# Shaping a minibinder for a Victivallis vadensis leucine-rich repeat protein

The binder covers a surface that runs from the target's N-terminal helices onto neighbouring strands and loops, mixing hydrophobic side chains, charges and exposed backbone. The target is a leucine-rich repeat domain-containing protein from Victivallis vadensis, or possibly one domain of it.

Target sequence: MMSVSGKLTAIADQIRTHYGISGNMSIADMIRVINAGKSLIDRTLTSVTIPGGVTSIGTRAFQNCTALTSITIPNSVTTIGTRAFQNCTALTSITIPNSVTSIGDYAFSSCSALTSIVIPSSVTSIGGGAFQGCTNLTDIYCGFAEGAVSGAPWDAPDTTTIHYNATT

The binder has 77 residues and three helices.

Starting design: DDDDDDDEAFEKFLSFVLEKLEEFGEKEDLDKYSNEQIMSIMKLFASIFSQKNKLSEEEFDKFLKKFFIYILEKYGN

The predicted pose of the binder on its target:
């Protein structure tokens, strides 16, 4: 069984090994890690199961996770925050559980591989720009009636068809 | 003055993320998760703090970077 301390040590060692850092870090090492550590997470995470009991996917939680193809969102989540999945360019589909009531500004902005999305009837708010730059998005299936959630088409491409009162 | 406020704010951010990770580790076997998955879960906890405290994109990026430097300095020498 690995403690949190043991897991953080393993993570630190992986980062040091990946970037060739040994011993004490110079200022130059710190700058390199800062610039590269964000890139490591962003480019290597391909899947994640969000822990049960999490109620919110916060602001920018998965921003720039460009390798992410799969995410499992538990039924405890009620809020998808601002830019939560911005630039998830490999994400081809996502299931939004019917516990979600709010989708933030730019939440799926530049999800350029996303081809369709189902927005359950539980959602009462979708932020501006939520689908901006979703260049392959052909269909949005809304479980609610037209006009029930303001701001459509949330900057989705002109070629996107929005289906209201969808029973998919 | 801004520097002093930043230090206090970062300490709250750090405490929040580490406390959430400890809570997660009490409920889950951390050996089942890859390092990348744990890093993403830590970023998720950071995003919850950011939303609660209305951090700007610049503040969130800064705190996340400071968090990883903290981890590298504290662990795995």

All structures and binding outcomes here are computer predictions, not measurements. Residues belong to the binder unless marked as the target's.

## Trial 1: D61Q

Is the D61Q variant a poorer binder than the starting design?

Prediction: Yes, far poorer, and it is dropped. In helix 3, D61 forms a salt bridge with target K38. With neutral glutamine, the binder cannot be placed reliably, suggesting that negative charge suits this basic neighbourhood.

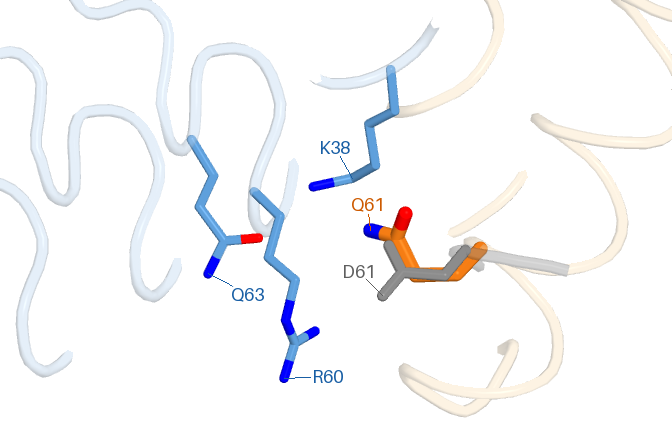
D61Q, with the old side chain gray, the new one orange, and target K38, R60 and Q63 blue. Only one of the repeated predictions is pictured each time, with dashes for its possible hydrogen bonds; some don't hold up in repeat predictions, and the text doesn't count them.

## Trial 2: L21F and E36K

Do L21F and E36K favour or disfavour binding?

Prediction: They do neither, and are not kept. F21 meets target V4 and L8, as leucine does. K36 trades glutamate's hydrogen bond to target Q14 for contact with target T44, so gains and losses may balance.

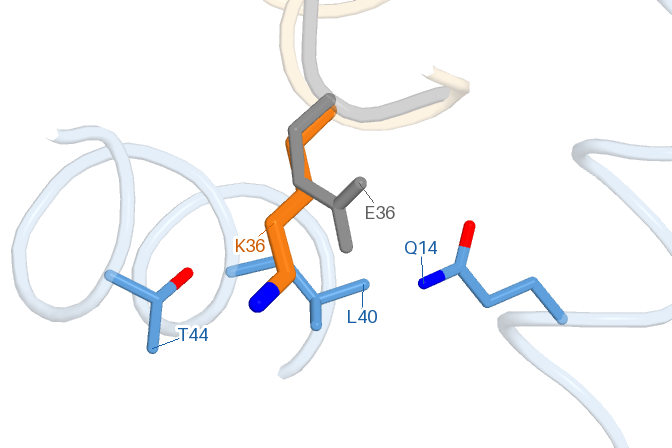
E36K with target Q14, L40 and T44.

## Trial 3: Q51F

Would the Q51F variant bind less well than the starting design?

Prediction: Yes, far less well, so Q51 stays. This helix 2 glutamine rests against target G58 and hydrogen-bonds to the backbone of target T59. Phenylalanine is bulkier and cannot make that bond, which may explain why no reliable complex emerges.

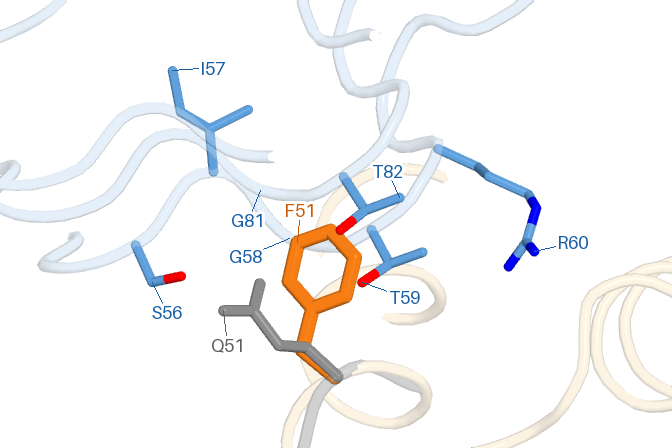
Q51F, laid onto the earlier pose, with target G58, T59 and R60.

## Trial 4: I38K and K43S

Is the I38K/K43S variant a poorer binder than the starting design?

Prediction: Yes, far poorer, and it is discarded. I38 lies against target K7 and I11, while K43 bridges to target D42 and hydrogen-bonds to the backbone of target Q63. The variant has no dependable placement. Either a new charge beside target K7 or serine's short reach could be responsible.

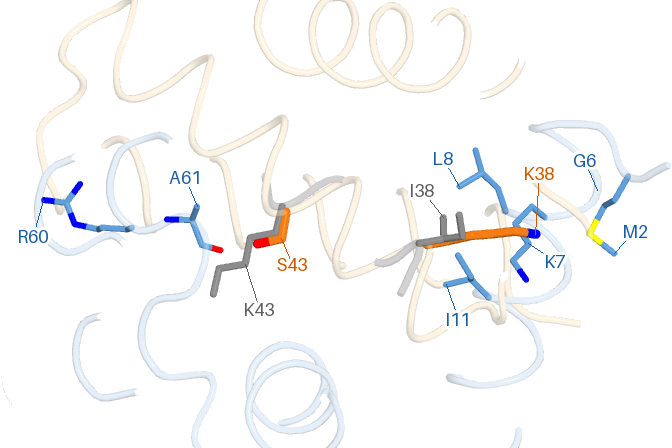
I38K and K43S, laid onto the earlier pose, with target K7, I11 and A61.

## Trial 5: I38F

Does I38F favour or disfavour binding?

Prediction: It favours binding, giving the best design so far. F38 in helix 2 keeps isoleucine's contacts with target K7 and I11 and adds target L8, which L21 and M42 release. The larger hydrophobic ring probably fills this space better.

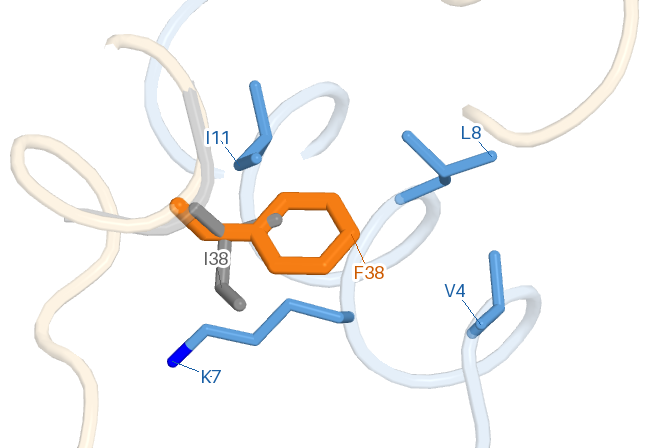
I38F with target V4, K7, L8 and I11.

## Trial 6: K54N and N77Q

Would the K54N/N77Q variant bind less well than the best design so far?

Prediction: No, about as well, and neither replacement is kept. Loop position 54 makes no lasting target contact with either side chain, and position 77 still only grazes target D13 and R16. Both appear peripheral.

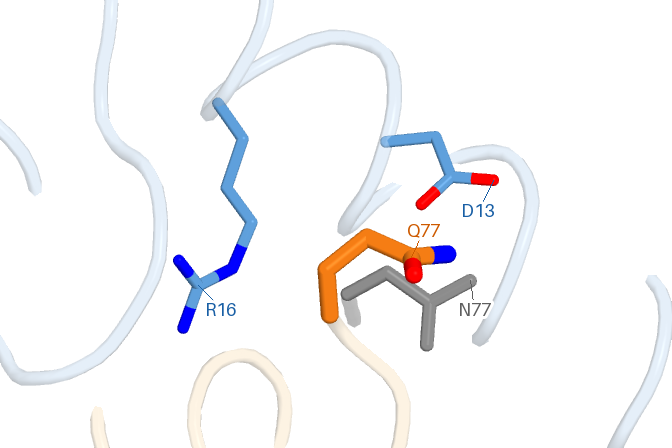
N77Q with target D13 and R16.

## Trial 7: K65L and N77R

Is the K65L/N77R variant a poorer binder than the best design so far?

Prediction: No, an equivalent one, and it is set aside. L65 keeps lysine's contact with target I34 and adds target V33. R77 turns glancing contacts with target D13 and R16 into hydrogen bonds through its own backbone. Losses elsewhere may offset these gains.

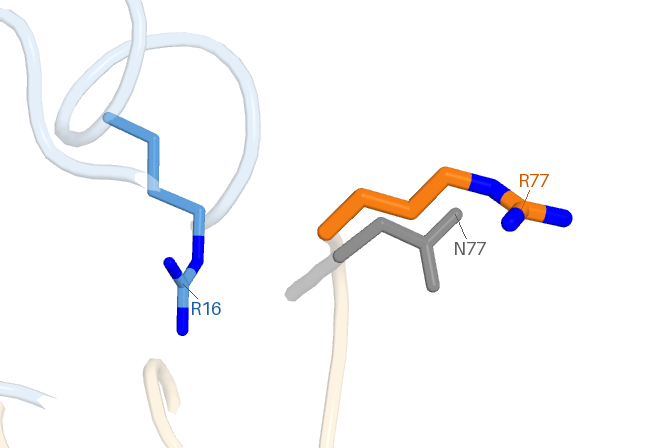
N77R with target R16.

## Trial 8: E36I and E57D

Do E36I and E57D favour or disfavour binding?

Prediction: They favour it, and both are carried forward. E36 touches target L40, whereas I36 also reaches target L45, plausibly a better match for these nonpolar side chains. In helix 3, D57 keeps glutamate's contact with target R60 and adds a salt bridge to it. Either replacement, or both, could supply the gain.

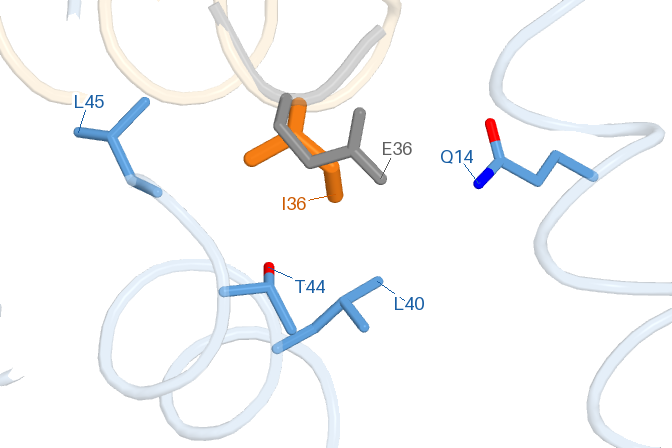
E36I with target Q14, L40, T44 and L45.

## Trial 9: F68H and I69V

Would the F68H/I69V variant bind less well than the best design so far?

Prediction: No, it would bind better, and both replacements stay. F68 only brushes target I41, while H68 settles against target I15. I69 meets target M25 and I34, but V69 merely skims target I31 and I34. Smaller side chains may let helix 3 sit better, though their effects cannot be separated.

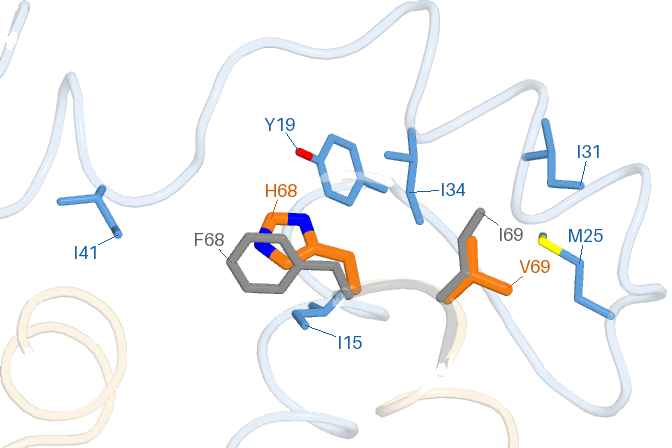
F68H and I69V with target I15, M25, I31, I34 and I41.

## Trial 10: F13L and L72V

Is the F13L/L72V variant a poorer binder than the best design so far?

Prediction: Yes, far poorer, and it is rejected. Position 13 in helix 1 has no persistent target contact before or after. V72 keeps target I15, loses target A12 and gains target R16, M25 and V33. These contacts do not readily explain so large a drop.

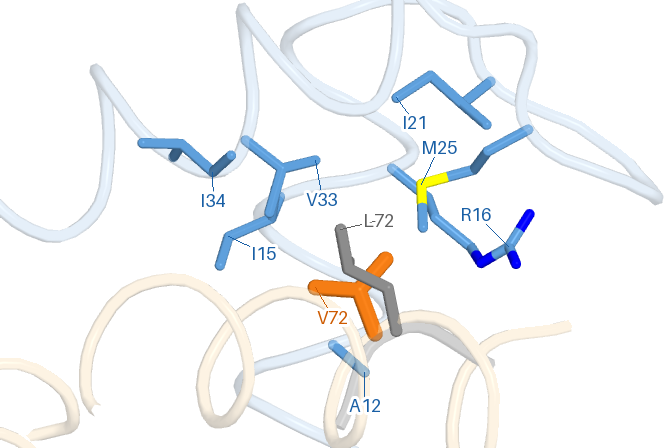
L72V with target A12, I15, R16, M25 and V33.

## Trial 11: S56T and L72V

Do S56T and L72V favour or disfavour binding?

Prediction: They do neither, and the design stays unchanged. S56 has no stable target contact, and T56 just brushes target R60. V72 keeps target I15 and exchanges target A12 for target R16 and M30. Valine is tolerated here, so F13L may underlie the previous loss, perhaps by disturbing the binder's own packing.

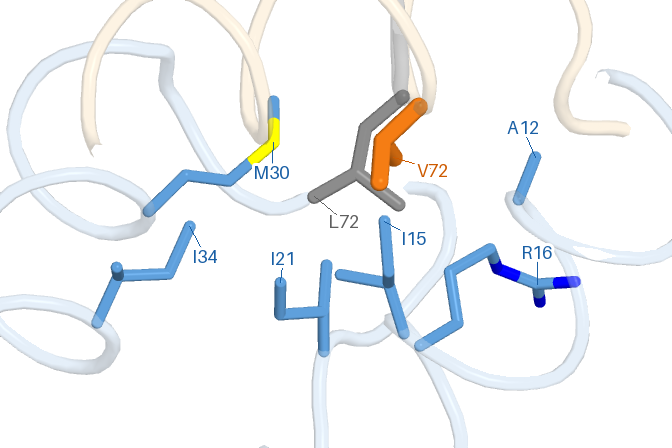
L72V with target A12, I15, R16 and M30.

## Trial 12: F63N and N77Q

Would the F63N/N77Q variant bind less well than the best design so far?

Prediction: Yes, less well, and it is dropped. Neither F63 nor N63 steadily engages the target, and position 77 still grazes target R16. Because N77Q is tolerated in trial 6, suspicion falls on losing a ring that may support the binder's fold.

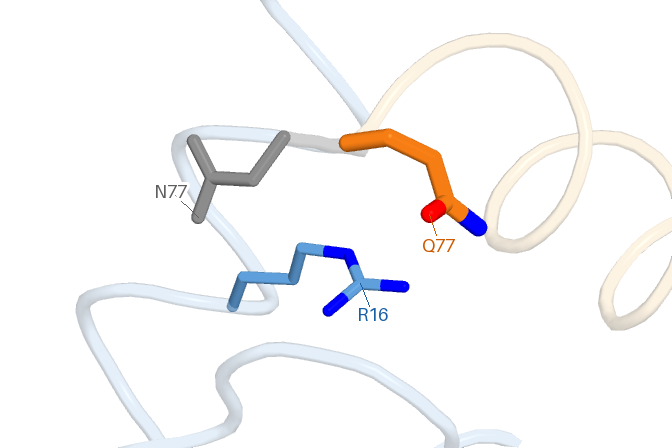
N77Q with target R16.

## Trial 13: S47T and E73W

Is the S47T/E73W variant a poorer binder than the best design so far?

Prediction: Yes, far poorer, and neither replacement stays. T47 preserves serine's hydrogen bond to the backbone of target G58 and adds contact with target T59. W73 gives up glutamate's faint contacts with target I27 and M30. Extra bulk may be unwelcome, but the contacts leave the loss unexplained.

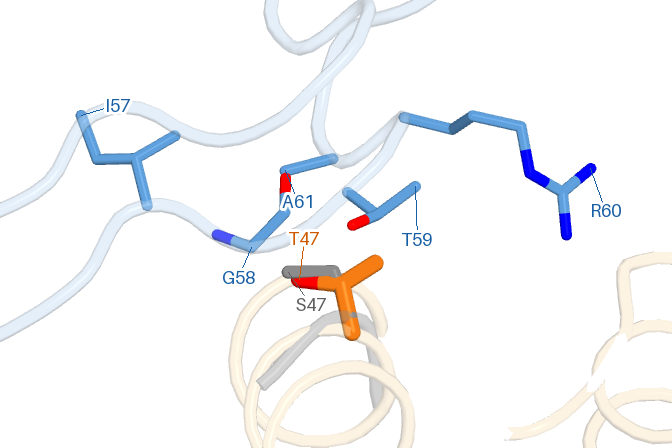
S47T with target G58, T59 and A61.

## Trial 14: E28D and F60Y

Do E28D and F60Y favour or disfavour binding?

Prediction: They strongly disfavour it, and are discarded. Loop position 28 shifts its light contacts from target P51 and G52 to target M1 and M2. Y60 rests against target R60, as phenylalanine does. Neither change offers a clear cause.

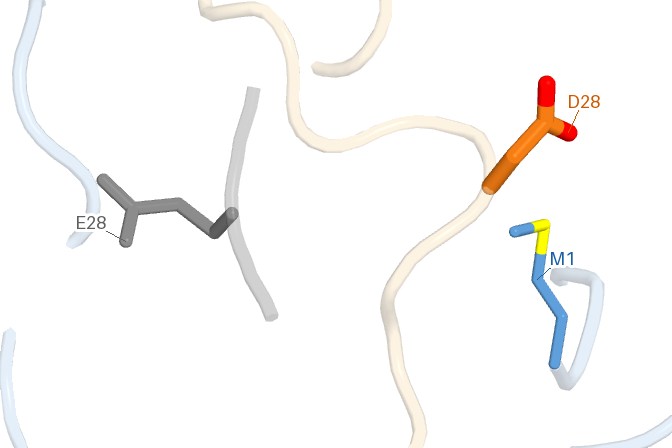
E28D, with the old binder laid onto the new pose, beside target M1.

## Trial 15: L30H and I48D

Would the L30H/I48D variant bind less well than the best design so far?

Prediction: Yes, less well, and it is not kept. H30 retains leucine's contact with target V4, adds target S3 and hydrogen-bonds to the backbone of target M2. D48, like isoleucine, skims target S56 and G58, while neighbouring S47 moves its hydrogen bond from target G58 to target T59. The new charge may unsettle this patch, though L30H could also contribute.

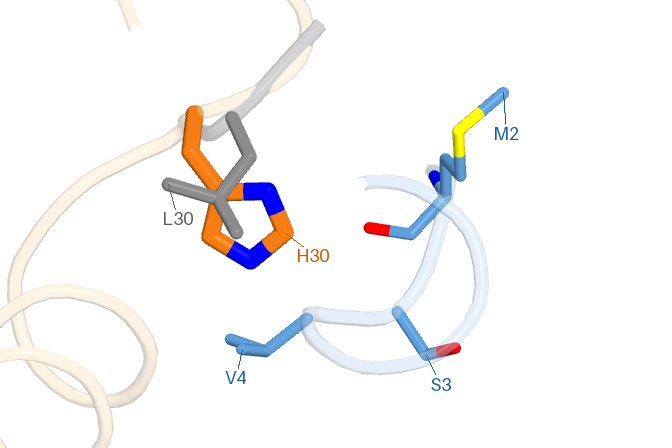
L30H with target M2, S3 and V4.

## The final design

The best design overall comes from trial 9 and carries E36I, I38F, E57D, F68H and I69V. It is predicted to bind far better than the start, with a confidently modelled interface.

Final design: DDDDDDDEAFEKFLSFVLEKLEEFGEKEDLDKYSNIQFMSIMKLFASIFSQKNKLSDEEFDKFLKKFHVYILEKYGN

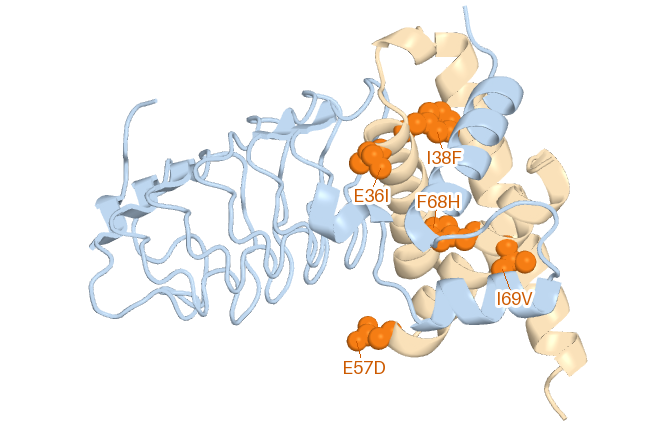
The final complex, with the target pale blue, the binder pale orange and the changed side chains as orange spheres.

## What this target wants from a binder

The predictions favour hydrophobic side chains against the target's helices: an aromatic ring at 38 beside target K7 and I11, isoleucine at 36 against target L40 and L45, and an aliphatic residue at 72 near target I15. H68 and V69 are favoured as a pair. M39, L44 and Y75 supply further packing, although no trial tests them.

Along the target's loops, the favoured design is more polar. K43, S47 and Q51 hydrogen-bond to the target's backbone, while acidic D57 and D61 both end up paired with target R60, which also touches F60. The evidence for D57 is shared with I36.

The predictions argue most directly against removing the charge at 61 or putting a bulky nonpolar ring at 51. Paired replacements suggest caution about adding charge at 38 or 48, shortening K43, enlarging S47 or F60, and losing the rings at 13 and 63, which may matter without steadily touching the target.